Side-chain changes in a minibinder against a CDC73_C domain-containing protein

The target was a CDC73_C domain-containing protein, with this sequence: MAPRRASKAGSGEAIAERPIIDMHTLRLPREEAARVETFKKLHRLPTGDLYVFLMNITGINEDGSNRVLVDYARFDSDDDVRPTIDNSSMRLPRDQSDRMKNFKKNHRLSVGEMLIFMMDNAKIAADGNTRLLIDYETLTLIEK

The starting binder had this sequence: MSKDYQELQDKLLGILDEFAEENGLTKNQKADSAAFIRDTLKMVDDNGYSPAELSEVVDLDFKADDYGVDEELTEQIIEGYEEFVEELQQ

A model of the two together, with the target as the first chain:
């Protein structure tokens, strides 16, 4: 009457440890939200995975540091004219959330502006219809 | 929205209203601060987190800053949230 089977999965920590997830609100002008939605749909990426993918190809280090130059004039707005903002939620693993927060701290960008910057840096078309070859396991770009 | 989250939202919006009056926030500043409160509570409620669990998945200080909320107002909102959670545990 013996038991059991405790064999290969002999680590109790696997049961108790789930990735810690941070939740963020992604606020984008409607036109940029449409661009992002088209790109996500084309590549079938959840928003959080898109964000991680873009951080990877932008070259943001795991600590949030980087060597990119941000053109802040891209985000200038007239306080008297406010664009329509579309909201969505985004789930990031805690380490990627910290990576994003550290980048934002150094560059004074909102979460949405950082996404727009990374989309521009990746040369994604304004309508979002840019096909890339993505390694979905690592969320990196596959070179041809 | 759950009853607890509706009560929390009412408390935090009350803090915003008093701060806005005392400090002369513009219409846009008040709207952005209200959006921070409403969007945050709706998001976590929709995802099944209790008010006590909210701080485990949301960094309120970071998110308030992302919405452009005044730093002192942010501190008062966080304090009100913590007070609310403490009262729930009695």
């Amino acid at each position: 009457m013996a038991p059991r089977r405790a064999s290969k999965a002999g680590s109790g920590e696997a049961i108790a440890e789930r990735p810690i997830i941070d939740m963020h609100t992604l606020r984008l002008p409607r036109e940029e939200a449409a661009r992002v939605e088209t790109f996500k749909k084309l590549h079938r990426l959840p928003t959080g995975d898109l964000y991680v993918f873009l951080m990877n190809i932008t070259g943001i280090n795991e600590d949030g540091s980087n060597r990119v130059l941000v053109d802040y004039a891209r985000f200038d707005s007239d306080d008297d004219v406010r664009p329509t903002i579309d909201n969505s939620s985004m789930r990031l693993p805690r380490d990627q959330s910290d990576r994003m927060k550290n980048f934002k701290k150094n560059h004074r960008l909102s979460v949405g502006e950082m996404l727009i910057f990374m989309m521009d840096n990746a040369k994604i078309a304004a309508d979002g219809n840019t096909r890339l070859l993505i390694d979905y396991e690592t969320l990196t770009l596959i070179e041809k | 929205m759950s009853k607890d989250y509706q009560e929390l939202q009412d408390k935090l919006l009350g803090i915003l209203d008093e701060f806005a009056e005392e400090n002369g926030l513009t219409k846009n500043q008040k709207a952005d601060s209200a959006a921070f409160i409403r969007d945050t509570l709706k998001m976590v409620d929709d995802n099944g987190y209790s008010p006590a669990e909210l701080s485990e998945v949301v960094d309120l200080d970071f998110k308030a800053d992302d919405y452009g909320v005044d730093e002192e107002l942010t501190e008062q909102i966080i304090e009100g949230y913590e007070e609310f959670v403490e009262e729930l545990q009695q």

All structures and binding outcomes here are computed predictions, and experiments might show otherwise.

The first variant changed aspartate 39 to asparagine in the binder's second helix, where the aspartate made a hydrogen bond to the target's Asn87. The result was predicted to be a poorer binder than the starting design. It could not be placed on the target with confidence, so no contact could be blamed.

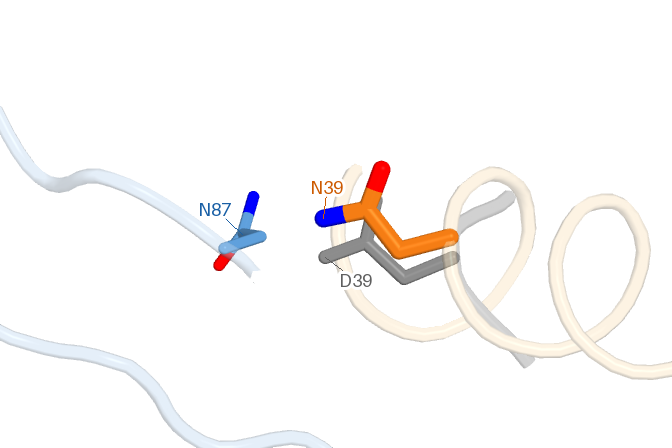
Aspartate 39 to asparagine near target Asn87, with the old side chain gray, the new one orange and the target blue. Dashes in these pictures mark polar contacts in a single prediction; the text counts only contacts that most of the models share.

In the binder's fourth helix, aspartate 66 was changed to asparagine. The aspartate lay against the target's Lys104, Ser110 and Val111 and hydrogen-bonded to the Val111 backbone. Against the starting design, this variant lost heavily on predicted affinity. Its binding position was uncertain, though removing a negative charge beside Lys104 may have been costly.

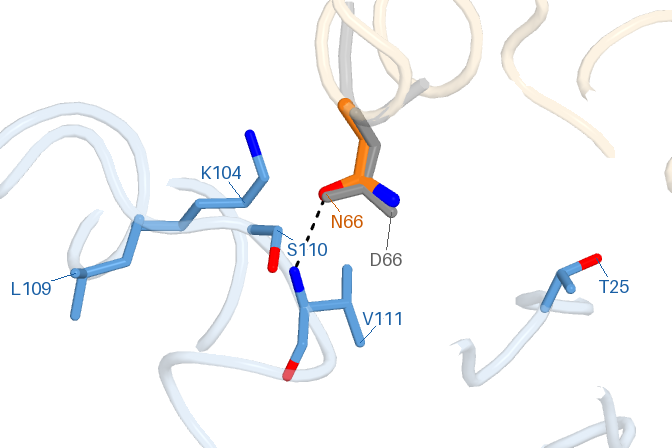
Aspartate 66 to asparagine, with target Lys104, Ser110 and Val111.

Lysine 63 to glutamate reversed a charge in the same helix, at a residue hydrogen-bonded to the target's Thr25. Modelled binding was far stronger than at the start, and this became the best design so far. Glu63 formed hydrogen bonds with the target's His24 and Thr25, including the Thr25 backbone, and the binder's Met43 and Tyr67 also gained contact with Thr25. A carboxylate accepts hydrogen bonds where lysine donates them, which probably suited this strand of the target.

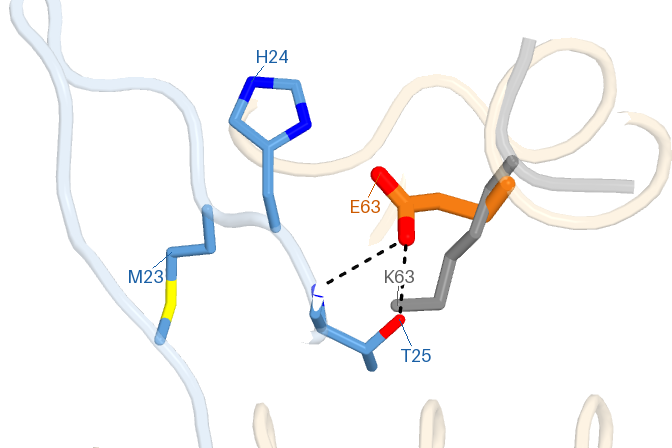
Lysine 63 to glutamate, with target Met23, His24 and Thr25.

With Glu63 carried forward, the binder's aspartate 66 was changed to threonine. The aspartate now formed salt bridges with the target's Arg27 and Lys104 and a backbone hydrogen bond with Arg27, while still meeting Ser110 and Val111. The prediction was a far poorer binder than the best design so far. Thr66 only grazed Lys104 and Val111. Together with the asparagine result, this suggested that the basic patch called for a negative charge.

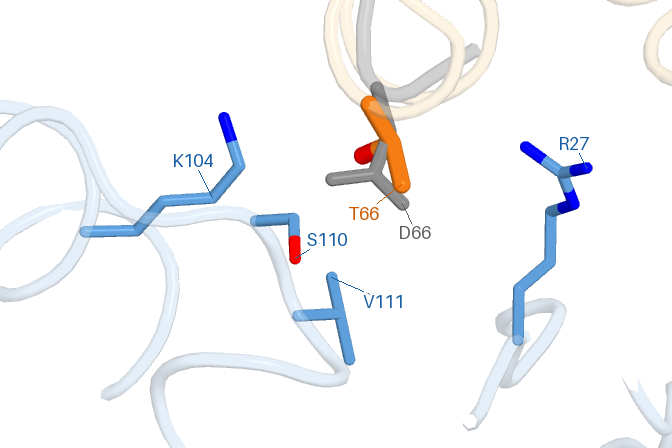
Aspartate 66 to threonine, with target Arg27, Lys104, Ser110 and Val111.

Methionine 43 to tyrosine altered a residue of the binder's second helix that rested on the target's Met23, His24, Thr25 and Ser89. Against the best design so far, the variant lost by a wide margin on computed affinity. Tyr43 left Met23 and His24 and hydrogen-bonded to the target backbone at Asn87 and Ser88. Elsewhere, the binder's Asp32 gained a salt bridge to target Arg27, and its Asn47 lost a hydrogen bond to target Arg91. The rigid ring probably could not fit where the flexible methionine had.

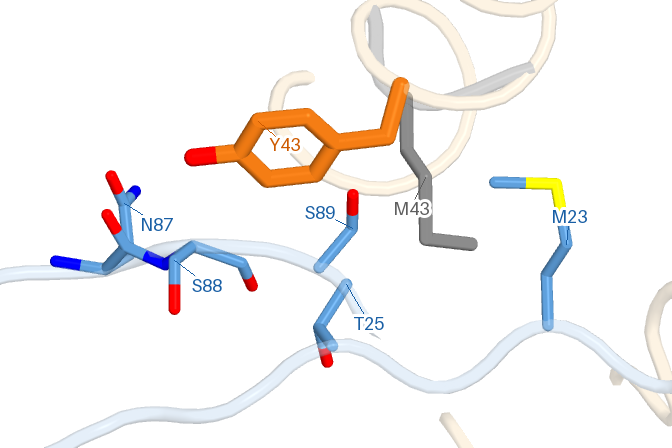
Methionine 43 to tyrosine, with the old binder laid onto the new pose beside target Met23, Thr25, Asn87, Ser88 and Ser89.

One turn along that helix, asparagine 47 was changed to methionine. The asparagine touched the target's Met23 and hydrogen-bonded to Arg91. Predicted binding was weaker than for the best design so far. Met47 lay against both residues without the hydrogen bond, although these contacts alone did not establish the cause.

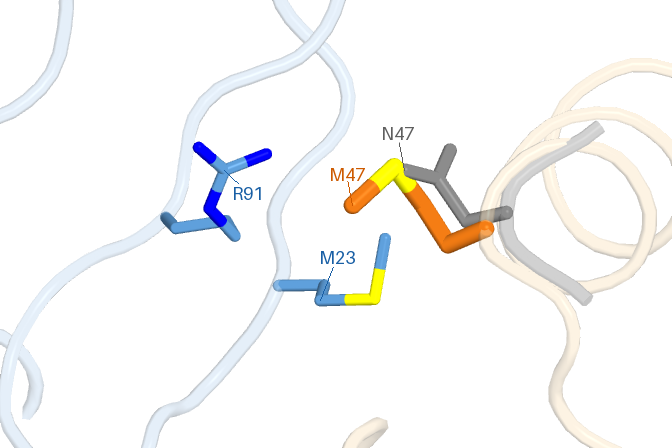
Asparagine 47 to methionine, with target Met23 and Arg91.

Phenylalanine 62 to methionine removed a ring from the binder's fourth helix that nestled among the target's His24, Met100, Lys101, Lys104 and Val111. The variant was expected to be a much poorer binder than the best design so far. Met62 reached only the lysines, and the binder's Glu63, Asp66 and Tyr67 lost interactions with target His24, Val111 and Thr25, respectively. The ring seemed both to fill this site and to steady its neighbours.

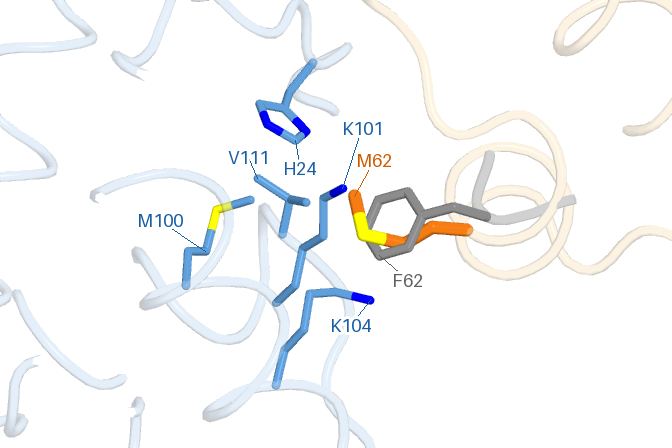
Phenylalanine 62 to methionine, with target His24, Met100, Lys101, Lys104 and Val111.

Asparagine 47 to glutamate returned to the binder residue beside the target's Met23 and Arg91. This variant roughly tied with the best design so far on predicted affinity and was not kept. Glu47 stayed against Met23 but made no hydrogen bond to Arg91. That bond therefore appeared dispensable, and its loss was unlikely to explain the methionine result at this position.

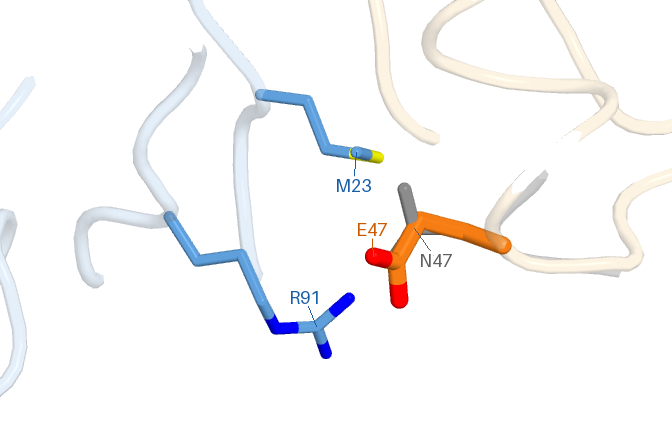
Asparagine 47 to glutamate, with target Met23 and Arg91.

Aspartate 32, which formed a salt bridge from the binder's second helix to the target's Arg82, was changed to serine. Modelled binding was about equivalent to that of the best design so far, and the aspartate stayed. Ser32 had no lasting contact with the target, suggesting that the bridge added little, as is common for charge pairs exposed to water.

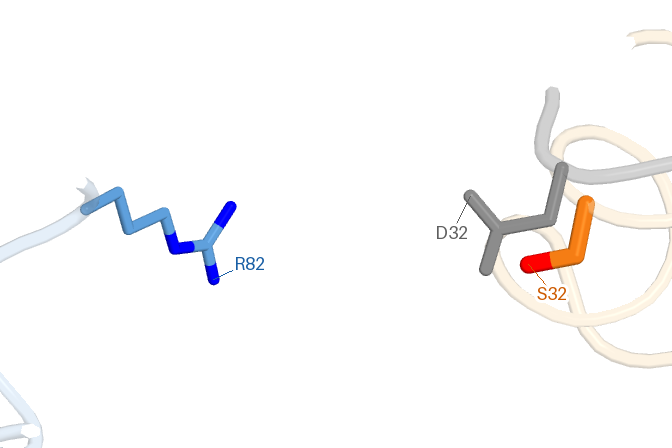
Aspartate 32 to serine, with target Arg82.

Glutamate 56 to lysine reversed a charge in the binder's third helix, at a residue that only brushed the target's Ile21 and Arg94. The variant was predicted to be on par with the best design so far and was set aside. Lys56 was just as peripheral, which probably explained the indifference to charge.

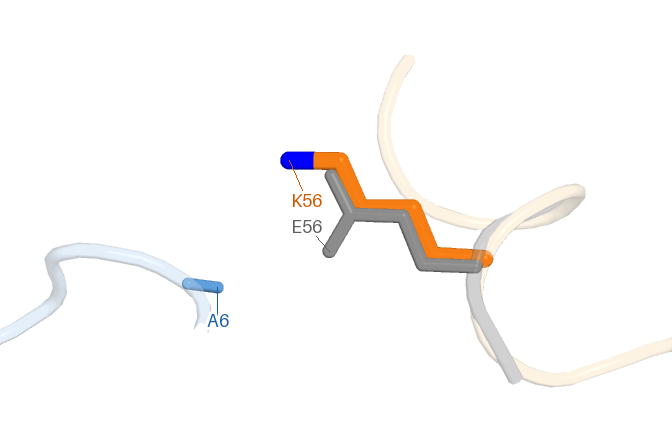
Glutamate 56 to lysine, with target Ala6.

Glutamate 63 to aspartate shortened the binder side chain that hydrogen-bonded to the target's His24 and Thr25. Against the best design so far, this variant lost on computed affinity. Asp63 made only glancing contact with Met23 and His24. Negative charge alone was apparently insufficient without glutamate's extra methylene to carry it to the strand.

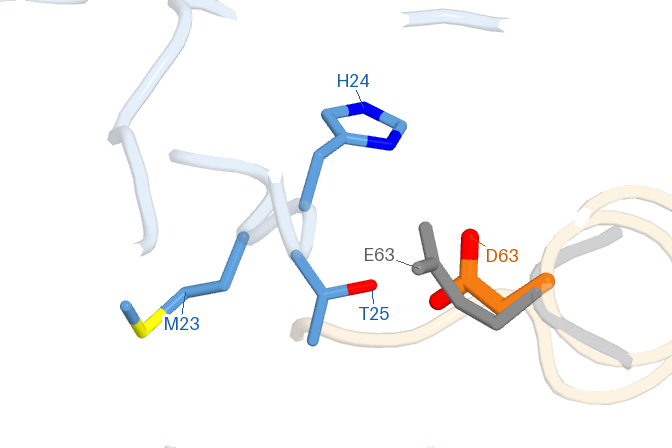
Glutamate 63 to aspartate, with target Met23, His24 and Thr25.

The binder's methionine 43, lying across the target's Met23, His24, Thr25 and Ser89, was next changed to leucine. Predicted binding was weaker than for the best design so far. Leu43 kept Met23 and Ser89 but lost His24 and Thr25. The branched side chain, although hydrophobic, was probably too short to cover the whole patch.

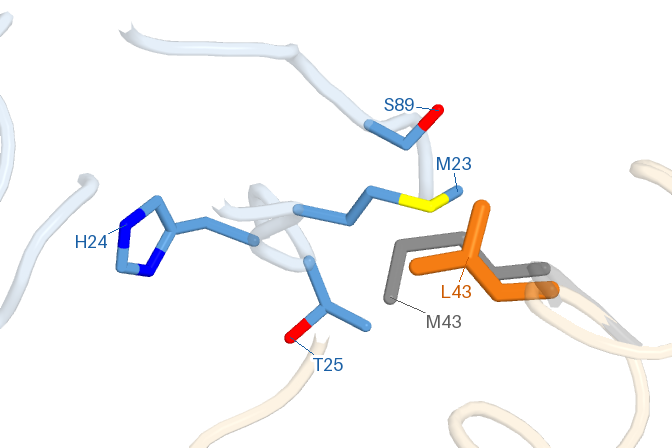
Methionine 43 to leucine, with target Met23, His24, Thr25 and Ser89.

Aspartate 39 to asparagine was tried again, now in the binder carrying Glu63, where the aspartate touched the target's Asn87 without a hydrogen bond. The variant was predicted to be a better binder than the best design so far and replaced it. Asn39 both touched Asn87 and hydrogen-bonded to it, while the binder's Tyr67 lost its packing against target Thr25. An amide can donate as well as accept hydrogen bonds, which may have helped here. Since the same change had hurt the starting design, its value probably depended on how the binder sat once Glu63 was present.

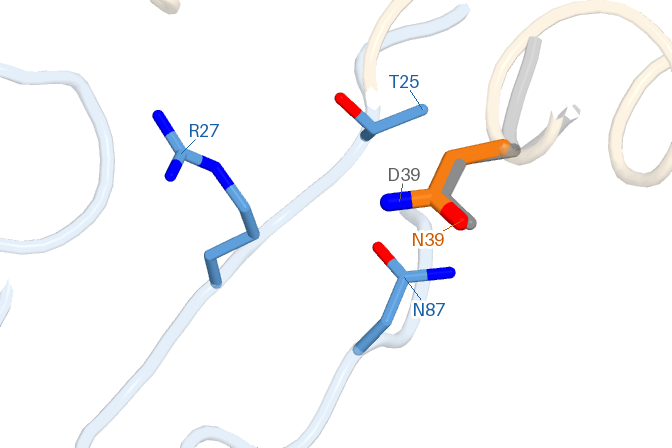
Aspartate 39 to asparagine, with target Thr25, Arg27 and Asn87.

With Asn39 and Glu63 both in the binder, phenylalanine 62 was changed to leucine. The ring still contacted the target's His24, Met100, Lys101, Lys104 and Val111. The variant lost to the best design so far on modelled affinity. Leu62 met only Lys101, and the hydrogen bond from binder Glu63 to target His24 disappeared. As with methionine, a smaller aliphatic side chain seemed unable to replace the broad ring.

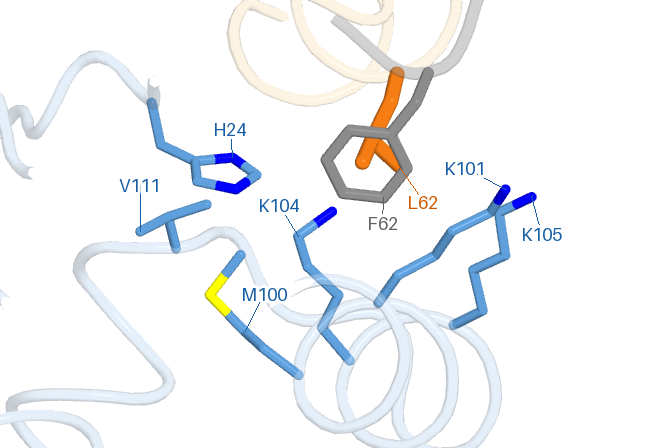
Phenylalanine 62 to leucine, with target His24, Met100, Lys101, Lys104 and Val111.

Methionine 43 to histidine put a polar ring at the binder position facing the target's Met23, His24, Thr25 and Ser89. Computed binding was far weaker than for the best design so far. Like tyrosine, His43 left Met23 and His24 and hydrogen-bonded to the target's Ser88 backbone. The binder's Glu63 lost a hydrogen bond to target Thr25, although its Tyr67 regained packing there. Both rings fared worse than leucine had, suggesting that contact with Met23 was especially valuable.

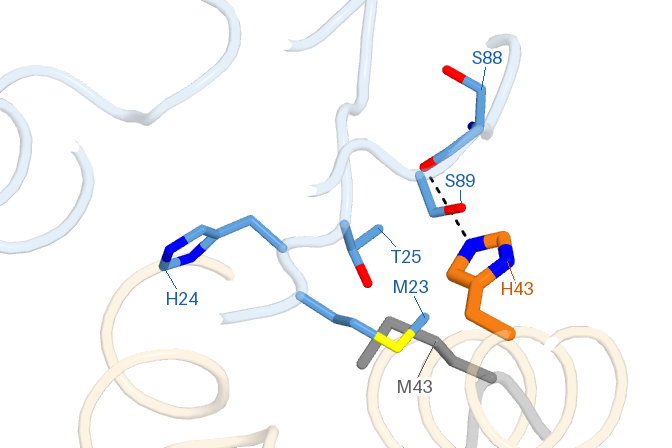
Methionine 43 to histidine, with target Met23, His24, Thr25, Ser88 and Ser89.

Glutamate 56 to glutamine neutralized the binder residue that skimmed the target's Ile21 and Arg94. The variant was expected to bind about as well as the best design so far and was not kept. Gln56 remained at the fringe, again suggesting that charge mattered little there. The binder's Glu63 lost its hydrogen bond to the target's Thr25 backbone, at no evident cost.

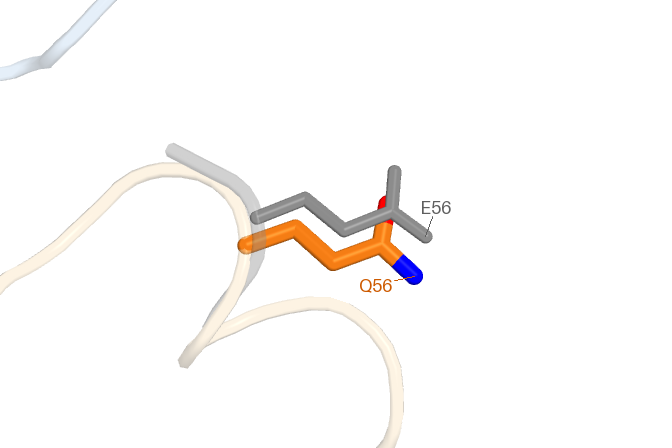
Glutamate 56 to glutamine, with no target residue near enough to be drawn.

The best design overall combined lysine 63 to glutamate with aspartate 39 to asparagine. It was predicted to bind far better than the starting design, with a confidently modelled interface, and had this sequence: MSKDYQELQDKLLGILDEFAEENGLTKNQKADSAAFIRNTLKMVDDNGYSPAELSEVVDLDFEADDYGVDEELTEQIIEGYEEFVEELQQ

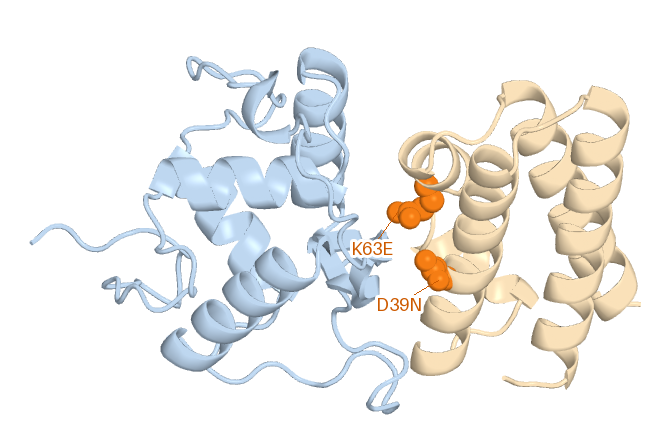
The final complex, with the target pale blue, the binder pale orange and the changed side chains, Asn39 and Glu63, as orange spheres.

The predictions favored a binder anchored at positions 43, 62, 63 and 66. They called for a long, flexible methionine at 43 across the target's Met23 to Thr25, and a phenylalanine at 62 among its His24, Met100, Lys101, Lys104 and Val111. Position 63 did best with a glutamate long enough to hydrogen-bond to target His24 and Thr25, and position 66 with an aspartate beside target Lys104 and Arg27. An asparagine at 39, facing target Asn87, helped only once Glu63 was present.

The predictions argued against polar rings or leucine at binder position 43, aliphatic replacements at 62, lysine or a shorter acid at 63, neutral residues at 66, and methionine at 47. Serine at 32, glutamate at 47, and lysine or glutamine at 56 were tolerated but brought no predicted gain.